Scientist: The target is bacteriophage lambda head decoration protein D, from Glycomyces, possibly a single domain of it. The binder is a nanobody, numbered sequentially along its chain.

Target: MKLKLDVSDVTFMVSLAPVAKEYDGKHQTDKDGSLKWTTELIALGSSEDEGASVIKVVTTGEKPNLPKGQPVSVVDLEAVPWVSKQGTLGTAYRAAAINLAKAGK

Starting nanobody: QVQLQESGGGLVQAGGSLRLSCAVSGIIIRDAAMYWYRQAPGKQRELVAIINKRGNIYYADSAKGRFTISRDNTKNTVYLQMDNLKPEDTAVYYCNAAINDVLYWGQGTQVTVSS

Predicted complex (target, then binder):
């Protein structure tokens, strides 16, 4: 099950620049072989909380160029709940893209 | 044209206070996320504080407990109250607005904190 998140009122900023998503020392891919990247974001103004949250968001493809401290928009953010074999609950976040905001005139 | 104009900077002794203002024209700040950044000589620009359009606030660790961001939507102005200033707070302070995936920057105001 995946949950599409409405983030229209959420402010995102890069907390840590993208790094390779690794398992057992190996850069992970999706099913089509595209490389996975994890970007840590500060999310401010989520619908259930008045504080900031830190989330790790996975994208695939080219390594994004997202310097720390930059405001970003997040395209098609999804939360994917999972349960480990030990019964531990977790949530993975993924997005179609994370984009730097354009310079205004 | 969108214009962000910072003011209220200057020279202050350590332990003192300053209030920065950022007057905005060309966009309505009610619909924007508003930011304060600063850049000290020889350092990268760093975030100080955010207030988003819902009024939710974030402070960088360096600002928590000493700085207060606020906005006045009727004056289309955002503020940074800076208390208990320290020499390491010396920097150019920049106002920034984000609306509809577009960023607008002010020109900055110098804050100098003497020991």
């Amino acid at each position: 099950m995946k949950l599409k998140l409405d983030v229209s009122d959420v402010t995102f900023m890069v907390s840590l620049a993208p790094v390779a998503k690794e398992y057992d020392g190996k850069h992970q891919t999706d099913k089509d072989g595209s490389l996975k990247w994890t970007t840590e974001l500060i999310a401010l103004g989520s619908s259930e909380d008045e504080g900031a949250s830190v989330i790790k968001v996975v994208t695939t493809g080219e390594k994004p160029n997202l310097p720390k401290g930059q405001p970003v928009s997040v395209v098609d953010l999804e939360a994917v709940p999972w349960v480990s074999k030990q019964g531990t609950l977790g949530t993975a976040y993924r997005a179609a893209a994370i984009n730097l905001a354009k310079a205004g005139k | 044209q969108v214009q962000l104009q910072e003011s209220g900077g200057g020279l202050v002794q350590a332990g003192g206070s300053l209030r920065l203002s950022c007057a905005v024209s060309g966009i309505i700040i009610r619909d924007a996320a508003m930011y304060w950044y600063r850049q000290a000589p020889g350092k990268q620009r760093e975030l100080v504080a955010i207030i988003n359009k819902r009024g939710n606030i974030y402070y960088a660790d360096s600002a928590k407990g000493r700085f207060t961001i606020s906005r006045d939507n009727t004056k289309n102005t955002v503020y940074l109250q800076m208390d208990n200033l320290k020499p390491e707070d010396t920097a150019v302070y920049y106002c920034n607005a984000a609306i509809n995936d577009v960023l607008y920057w002010g020109q900055g105001t110098q804050v100098t904190v003497s020991s």

What does the site look like?

Colleague: The target offers nonpolar side chains at Met13, Ile42, Leu44 and Pro71, a charge at Asp9, and exposed backbone around Gly45 and from Lys102 to Gly104. Every structure and binding outcome here is computed, not measured.

Scientist: Each mutant is compared with the working design, the best so far. Take binder Lys53 to Tyr with Tyr104 to Gln. In CDR2, Lys53 forms a salt bridge with target Asp9; in CDR3, Tyr104 rests on target Gly104.

Colleague: The calculation strongly disfavors this mutant and finds no reliable pose. A charge pair and an aromatic surface disappear together, so neither can be singled out.

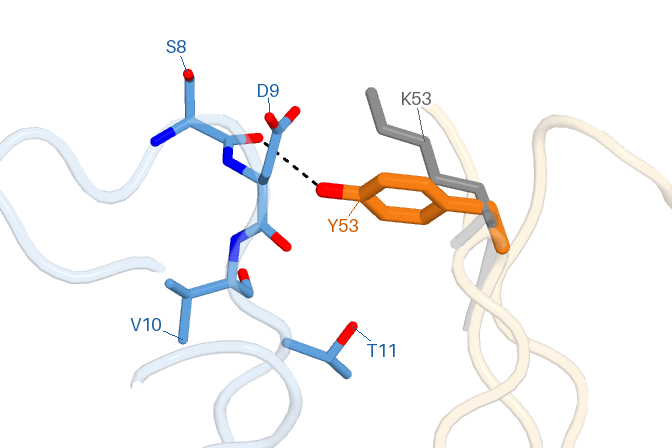
Binder Lys53 to Tyr near target Asp9 and Thr11, with the old side chain gray, the new one orange and target residues blue. Here and below, any dashes link polar atoms that lie close in one sampled model; only those that persist from model to model count as bonds in the text.

Scientist: What about binder Arg54 to Leu with Asp101 to Tyr? Arg54 lies against target Asp9, and Asp101 makes a backbone hydrogen bond with target Lys102.

Colleague: That is predicted to be deleterious, again without a trustworthy pose. Leucine may suit an acidic neighbor poorly, or tyrosine may crowd CDR3.

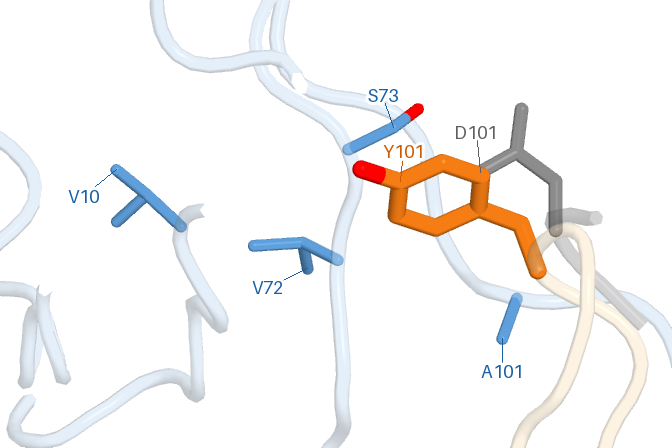
Binder Asp101 to Tyr near target Val72, Ser73 and Ala101.

Scientist: And binder Ile50 to Pro with Asn52 to Phe, in CDR2? Ile50 touches target Met13 and Leu44; Asn52 hydrogen-bonds to Leu44's backbone.

Colleague: The modelled interface deteriorates sharply, leaving the placement uncertain. Proline can distort a strand, and phenylalanine's side chain cannot make that hydrogen bond.

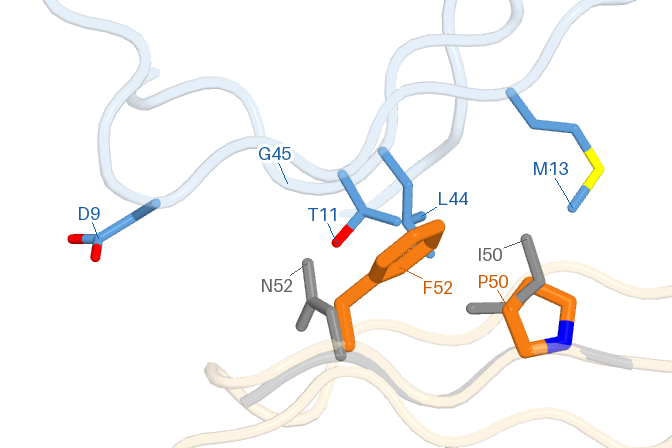
Binder Ile50 to Pro and Asn52 to Phe, overlaid on the earlier pose near target Met13, Leu44 and Gly45.

Scientist: Consider binder Tyr35 to Arg, in CDR1, with Leu103 to Thr, in CDR3. Both old residues touch target Pro71. Leu103 also meets target Ala101 and pairs backbones with target Lys102 and Gly104.

Colleague: Predicted affinity decreases greatly, and no dependable pose emerges. Both replacements are more polar, which probably suits proline's nonpolar ring badly.

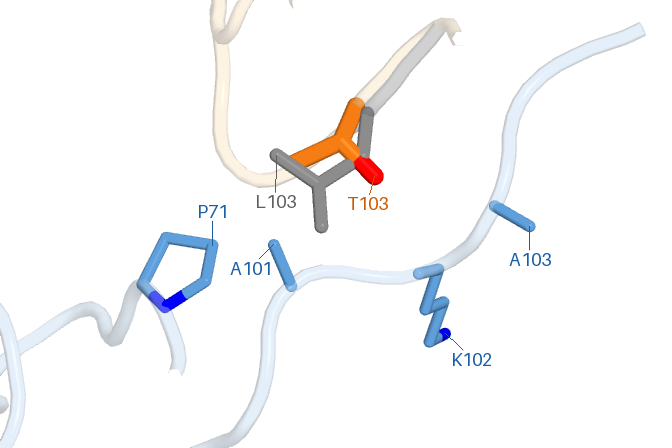
Binder Leu103 to Thr near target Pro71 and Ala101.

Scientist: Suppose binder Ile50 to Arg accompanies Leu103 to Gly, changing the residues against target Met13 and Pro71, respectively.

Colleague: This is heavily disfavored by the calculation, with no settled pose. Arginine would put a charge among hydrophobic residues, while glycine removes a side chain and could loosen CDR3.

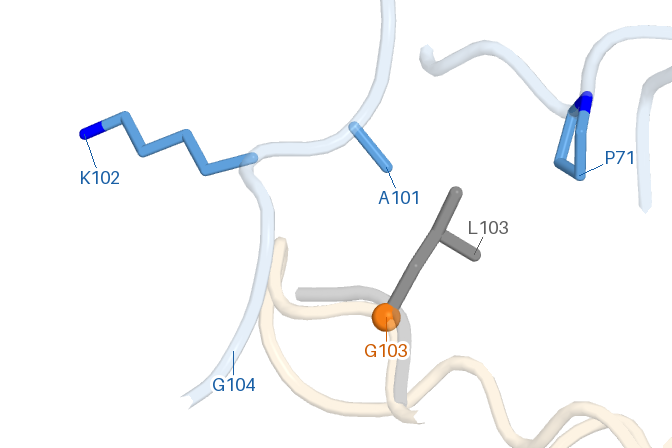
Binder Leu103 to Gly, overlaid on the earlier pose near target Pro71 and Ala101.

Scientist: How about binder Asp101 to Asn with Leu103 to Asn? Both positions bond to the backbone of target Lys102.

Colleague: The modelled interface deteriorates. The backbone bonds survive, but Asn103 lacks leucine's contacts with target Pro71 and Ala101, a plausible cost.

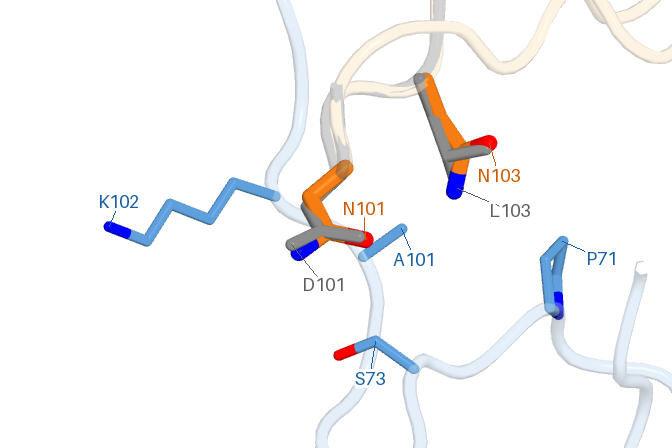
Binder Asp101 to Asn and Leu103 to Asn near target Pro71, Ala101 and Lys102.

Scientist: Then binder Arg54 to His, beside target Asp9, with Leu103 to Val, beside target Pro71?

Colleague: Predicted affinity increases, and this becomes the working design. His54 touches target Ser46 as well as Asp9, Val103 retains leucine's contacts, and binder Asn52 gains a hydrogen bond to target Gly45's backbone. CDR2 may sit more snugly, though the swaps share the credit.

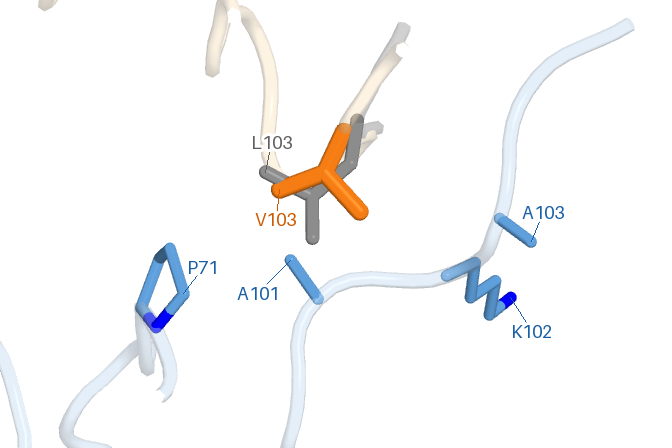
Binder Leu103 to Val near target Pro71 and Ala101.

Scientist: What of binder His54 to Arg with Val103 to Ala? His54 touches target Asp9 and Ser46, and Val103 touches target Pro71 and Ala101.

Colleague: The calculation disfavors it. Arg54 meets only Ser46, and Ala103 keeps just the backbone bonds. Reduced packing at either position could be responsible.

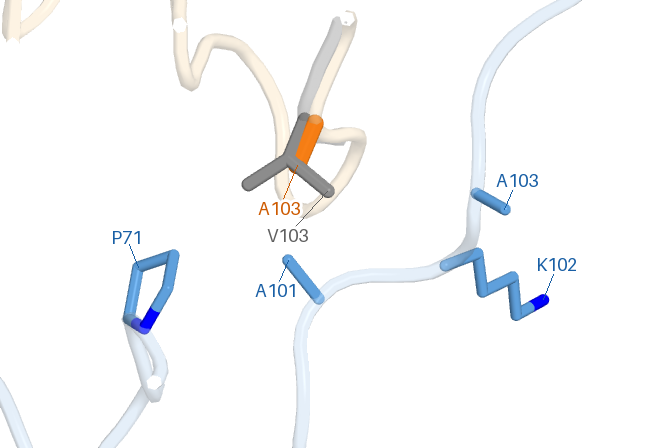
Binder Val103 to Ala near target Pro71 and Ala101.

Scientist: Take binder Tyr58 to Trp with Asp101 to Asn. Tyr58, in CDR2, covers target Ile42, Leu44 and Ala52; Asp101 bonds to target Lys102's backbone.

Colleague: This is predicted to be neutral, so neither swap is kept. Trp58 covers the same patch, and Asn101 keeps the bond while touching target Ala101. Both apparently preserve their roles.

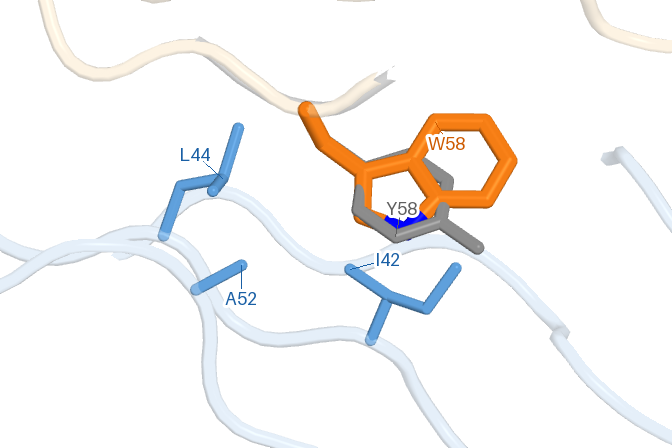
Binder Tyr58 to Trp near target Ile42, Leu44 and Ala52.

Scientist: And binder His54 to Arg with Val103 to Phe, again facing target Asp9 and Pro71?

Colleague: Predicted affinity decreases, even though Arg54 forms a salt bridge with Asp9. Phe103 holds Pro71 and the backbone bonds but loses target Ala101. The ring may fit awkwardly, or histidine may simply suit position 54 better.

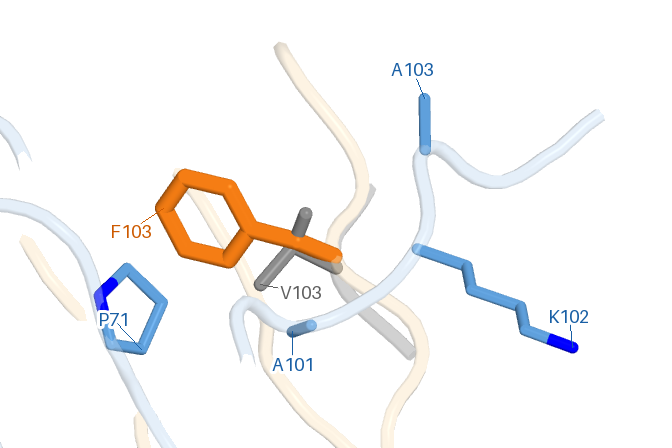
Binder Val103 to Phe near target Pro71 and Ala101.

Scientist: What happens with binder Ile50 to Val and Ala98 to Leu? Ile50 sits on target Met13 and Leu44, while Ala98, in CDR3, only grazes target Pro71.

Colleague: The modelled interface improves, and both swaps enter the working design. Val50 keeps both partners, and Leu98 brushes target Pro71 and Ala101. However, binder Leu47 loses Met13 and Val103 loses Pro71, so the contacts don't readily explain the gain.

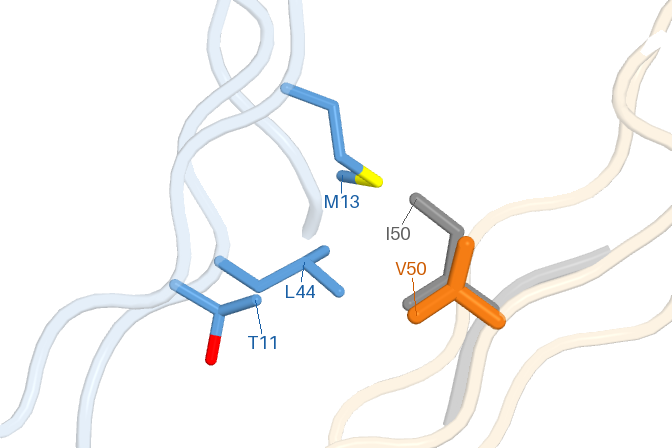
Binder Ile50 to Val near target Thr11, Met13 and Leu44.

Scientist: Consider binder Tyr58 to Trp with Val103 to Leu. Tyr58 covers the patch around target Ile42, and Val103's side chain now meets only target Ala101.

Colleague: This is predicted to be beneficial and becomes the working design. Trp58 keeps the patch, Leu103 reaches target Pro71 instead of Ala101, and binder framework residue Leu47 gains target Met13 and Gly69. The larger side chains may pack better together; tryptophan brought no gain in its earlier pairing.

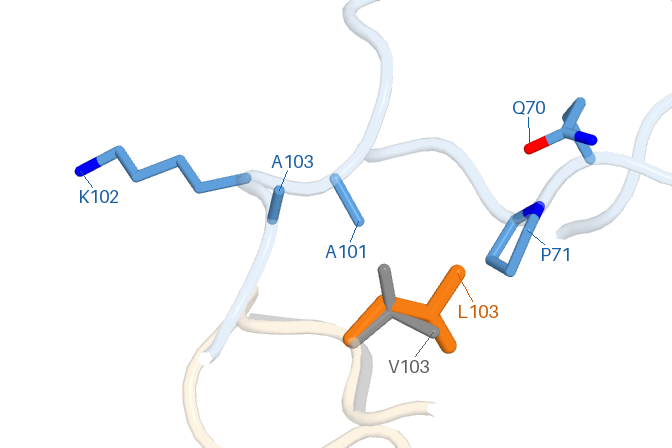
Binder Val103 to Leu near target Gln70, Pro71 and Ala101.

Scientist: How does binder Lys53 to Val with Asn56 to Ala fare? Lys53 pairs with target Asp9. Asn56, in CDR2, touches target Leu44 and hydrogen-bonds to the backbone of Gly45 and Ser47.

Colleague: Predicted affinity is essentially unchanged, and the working design stays. Val53 makes no stable contact, Ala56 retains only Leu44, and binder Asn52 gains a hydrogen bond to target Thr11. The lost polar bonds seem dispensable here, perhaps because water can replace them.

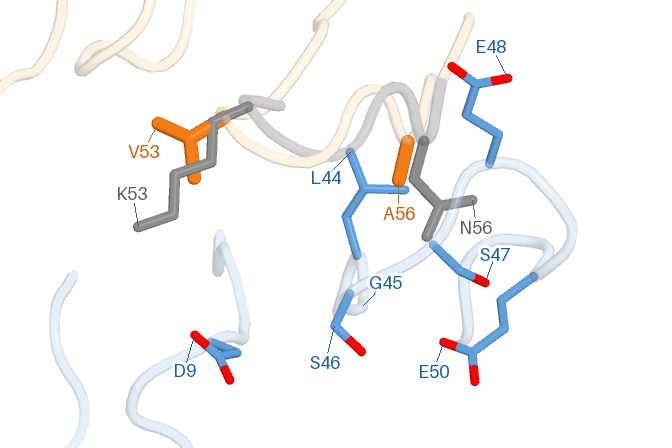
Binder Lys53 to Val and Asn56 to Ala near target Asp9, Leu44, Gly45 and Ser47.

Scientist: And binder Asn56 to Ser, by target Gly45 and Ser47, with Leu103 to Ala, by target Pro71?

Colleague: The calculation finds little difference, so neither is adopted. Ser56 preserves asparagine's contacts, Ala103 loses Pro71, and binder Lys53 loses its salt bridge. New contacts may compensate: binder Asn52 bonds to target Thr11, His54 bonds to target Asp9, and binder Val102 touches target Lys102.

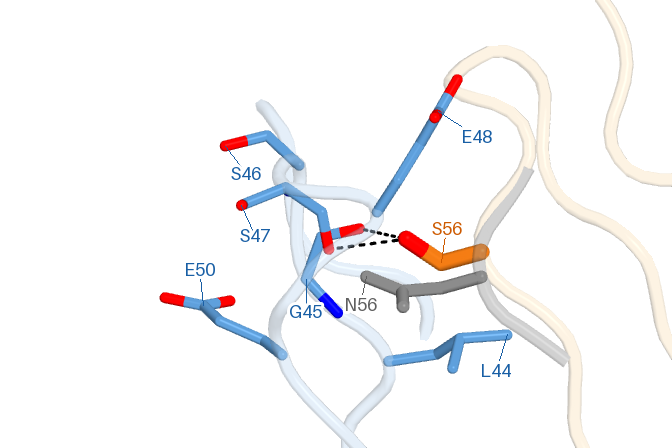
Binder Asn56 to Ser near target Leu44, Gly45 and Ser47.

Scientist: What about binder His54 to Asn with Tyr104 to Leu? They currently rest on target Ser46 and Gly104, respectively.

Colleague: The mutant is predicted to be deleterious. Asn54 adds a hydrogen bond to Ser46's backbone and Leu104 also reaches target Lys105, but binder Asn52 loses its bond to target Leu44. That loss, or the missing rings, may outweigh the additions.

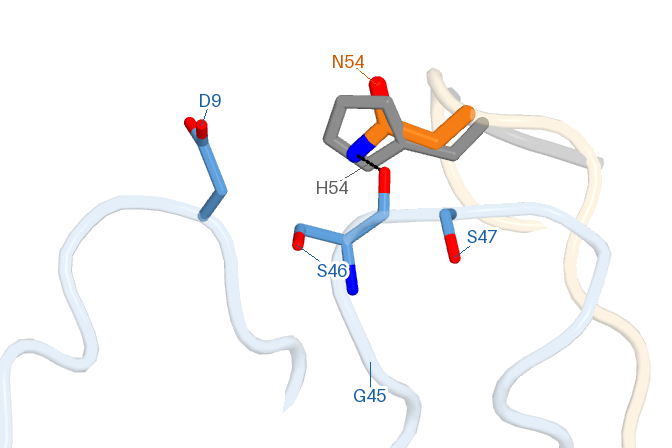
Binder His54 to Asn near target Asp9, Gly45 and Ser46.

Scientist: Take binder Leu103 to Arg with Tyr104 to Arg, where the old residues meet target Pro71 and Gly104.

Colleague: The modelled interface deteriorates. The contacts persist, and the arginines add hydrogen bonds to target Gln70 and the backbone of Lys105. Possibly two positive charges are unwelcome near target Lys102 and Lys105.

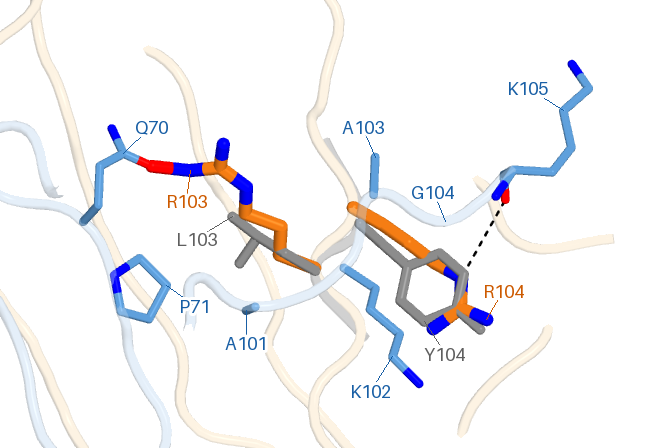
Binder Leu103 to Arg and Tyr104 to Arg near target Gln70, Pro71, Lys102 and Lys105.

Scientist: And binder His54 to Thr, against target Ser46, with Trp58 to Ile, over target Ile42, Leu44 and Ala52?

Colleague: Predicted affinity decreases sharply. Ile58 touches the same residues, Thr54 bonds to target Gly45's backbone, and binder Asn56 gains target Gly51, while Leu47 loses target Gly69. Isoleucine may cover the patch less fully than a broad ring, though losing histidine could also matter.

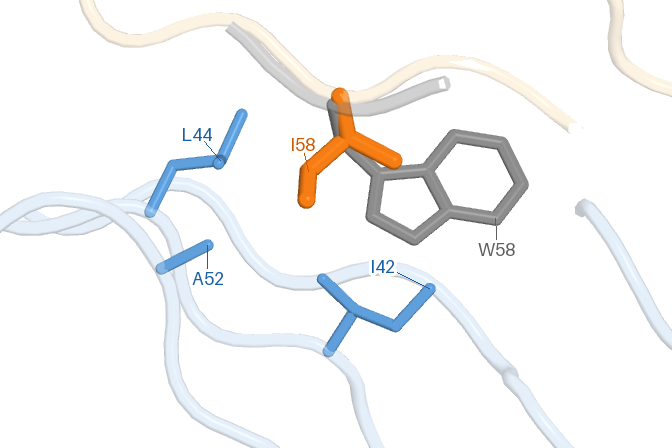
Binder Trp58 to Ile near target Ile42, Leu44 and Ala52.

Scientist: Which design comes out best overall?

Colleague: The one carrying Ile50 to Val, Arg54 to His, Tyr58 to Trp and Ala98 to Leu, with Leu103 restored. The calculation strongly favors it over the start and models its interface confidently.

Its sequence: QVQLQESGGGLVQAGGSLRLSCAVSGIIIRDAAMYWYRQAPGKQRELVAVINKHGNIWYADSAKGRFTISRDNTKNTVYLQMDNLKPEDTAVYYCNALINDVLYWGQGTQVTVSS

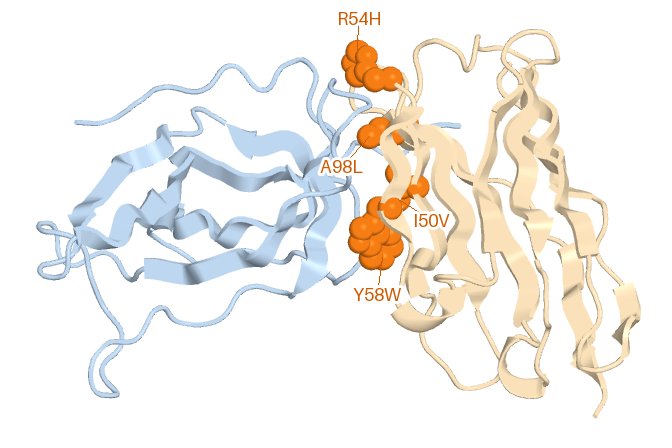
The final complex, with the target pale blue, the binder pale orange and side chains that differ from the start as orange spheres.

Scientist: So what does this target want from a binder?

Colleague: The predictions favor nonpolar cover for target Met13, Ile42, Leu44 and Pro71. On the binder, that means valine or isoleucine at 50, tryptophan or tyrosine at 58, and leucine or valine at 103, supported by Tyr35 and Leu47, although alanine at 103 is tolerated in one pairing.

They also favor histidine at 54, tyrosine at 104, and hydrogen bonds to the target's backbone: binder Asn52 to Leu44 and Gly45, Tyr37 to Gly69, and CDR3 to Lys102 and Gly104. Binder positions 53 and 56 look more forgiving.

The predictions argue against proline or arginine at 50, polar or charged residues facing target Pro71, and giving up the ring at 58. Extra hydrogen bonds or salt bridges do not guarantee a predicted gain. Since every mutant pairs two swaps, each single-position preference remains an inference.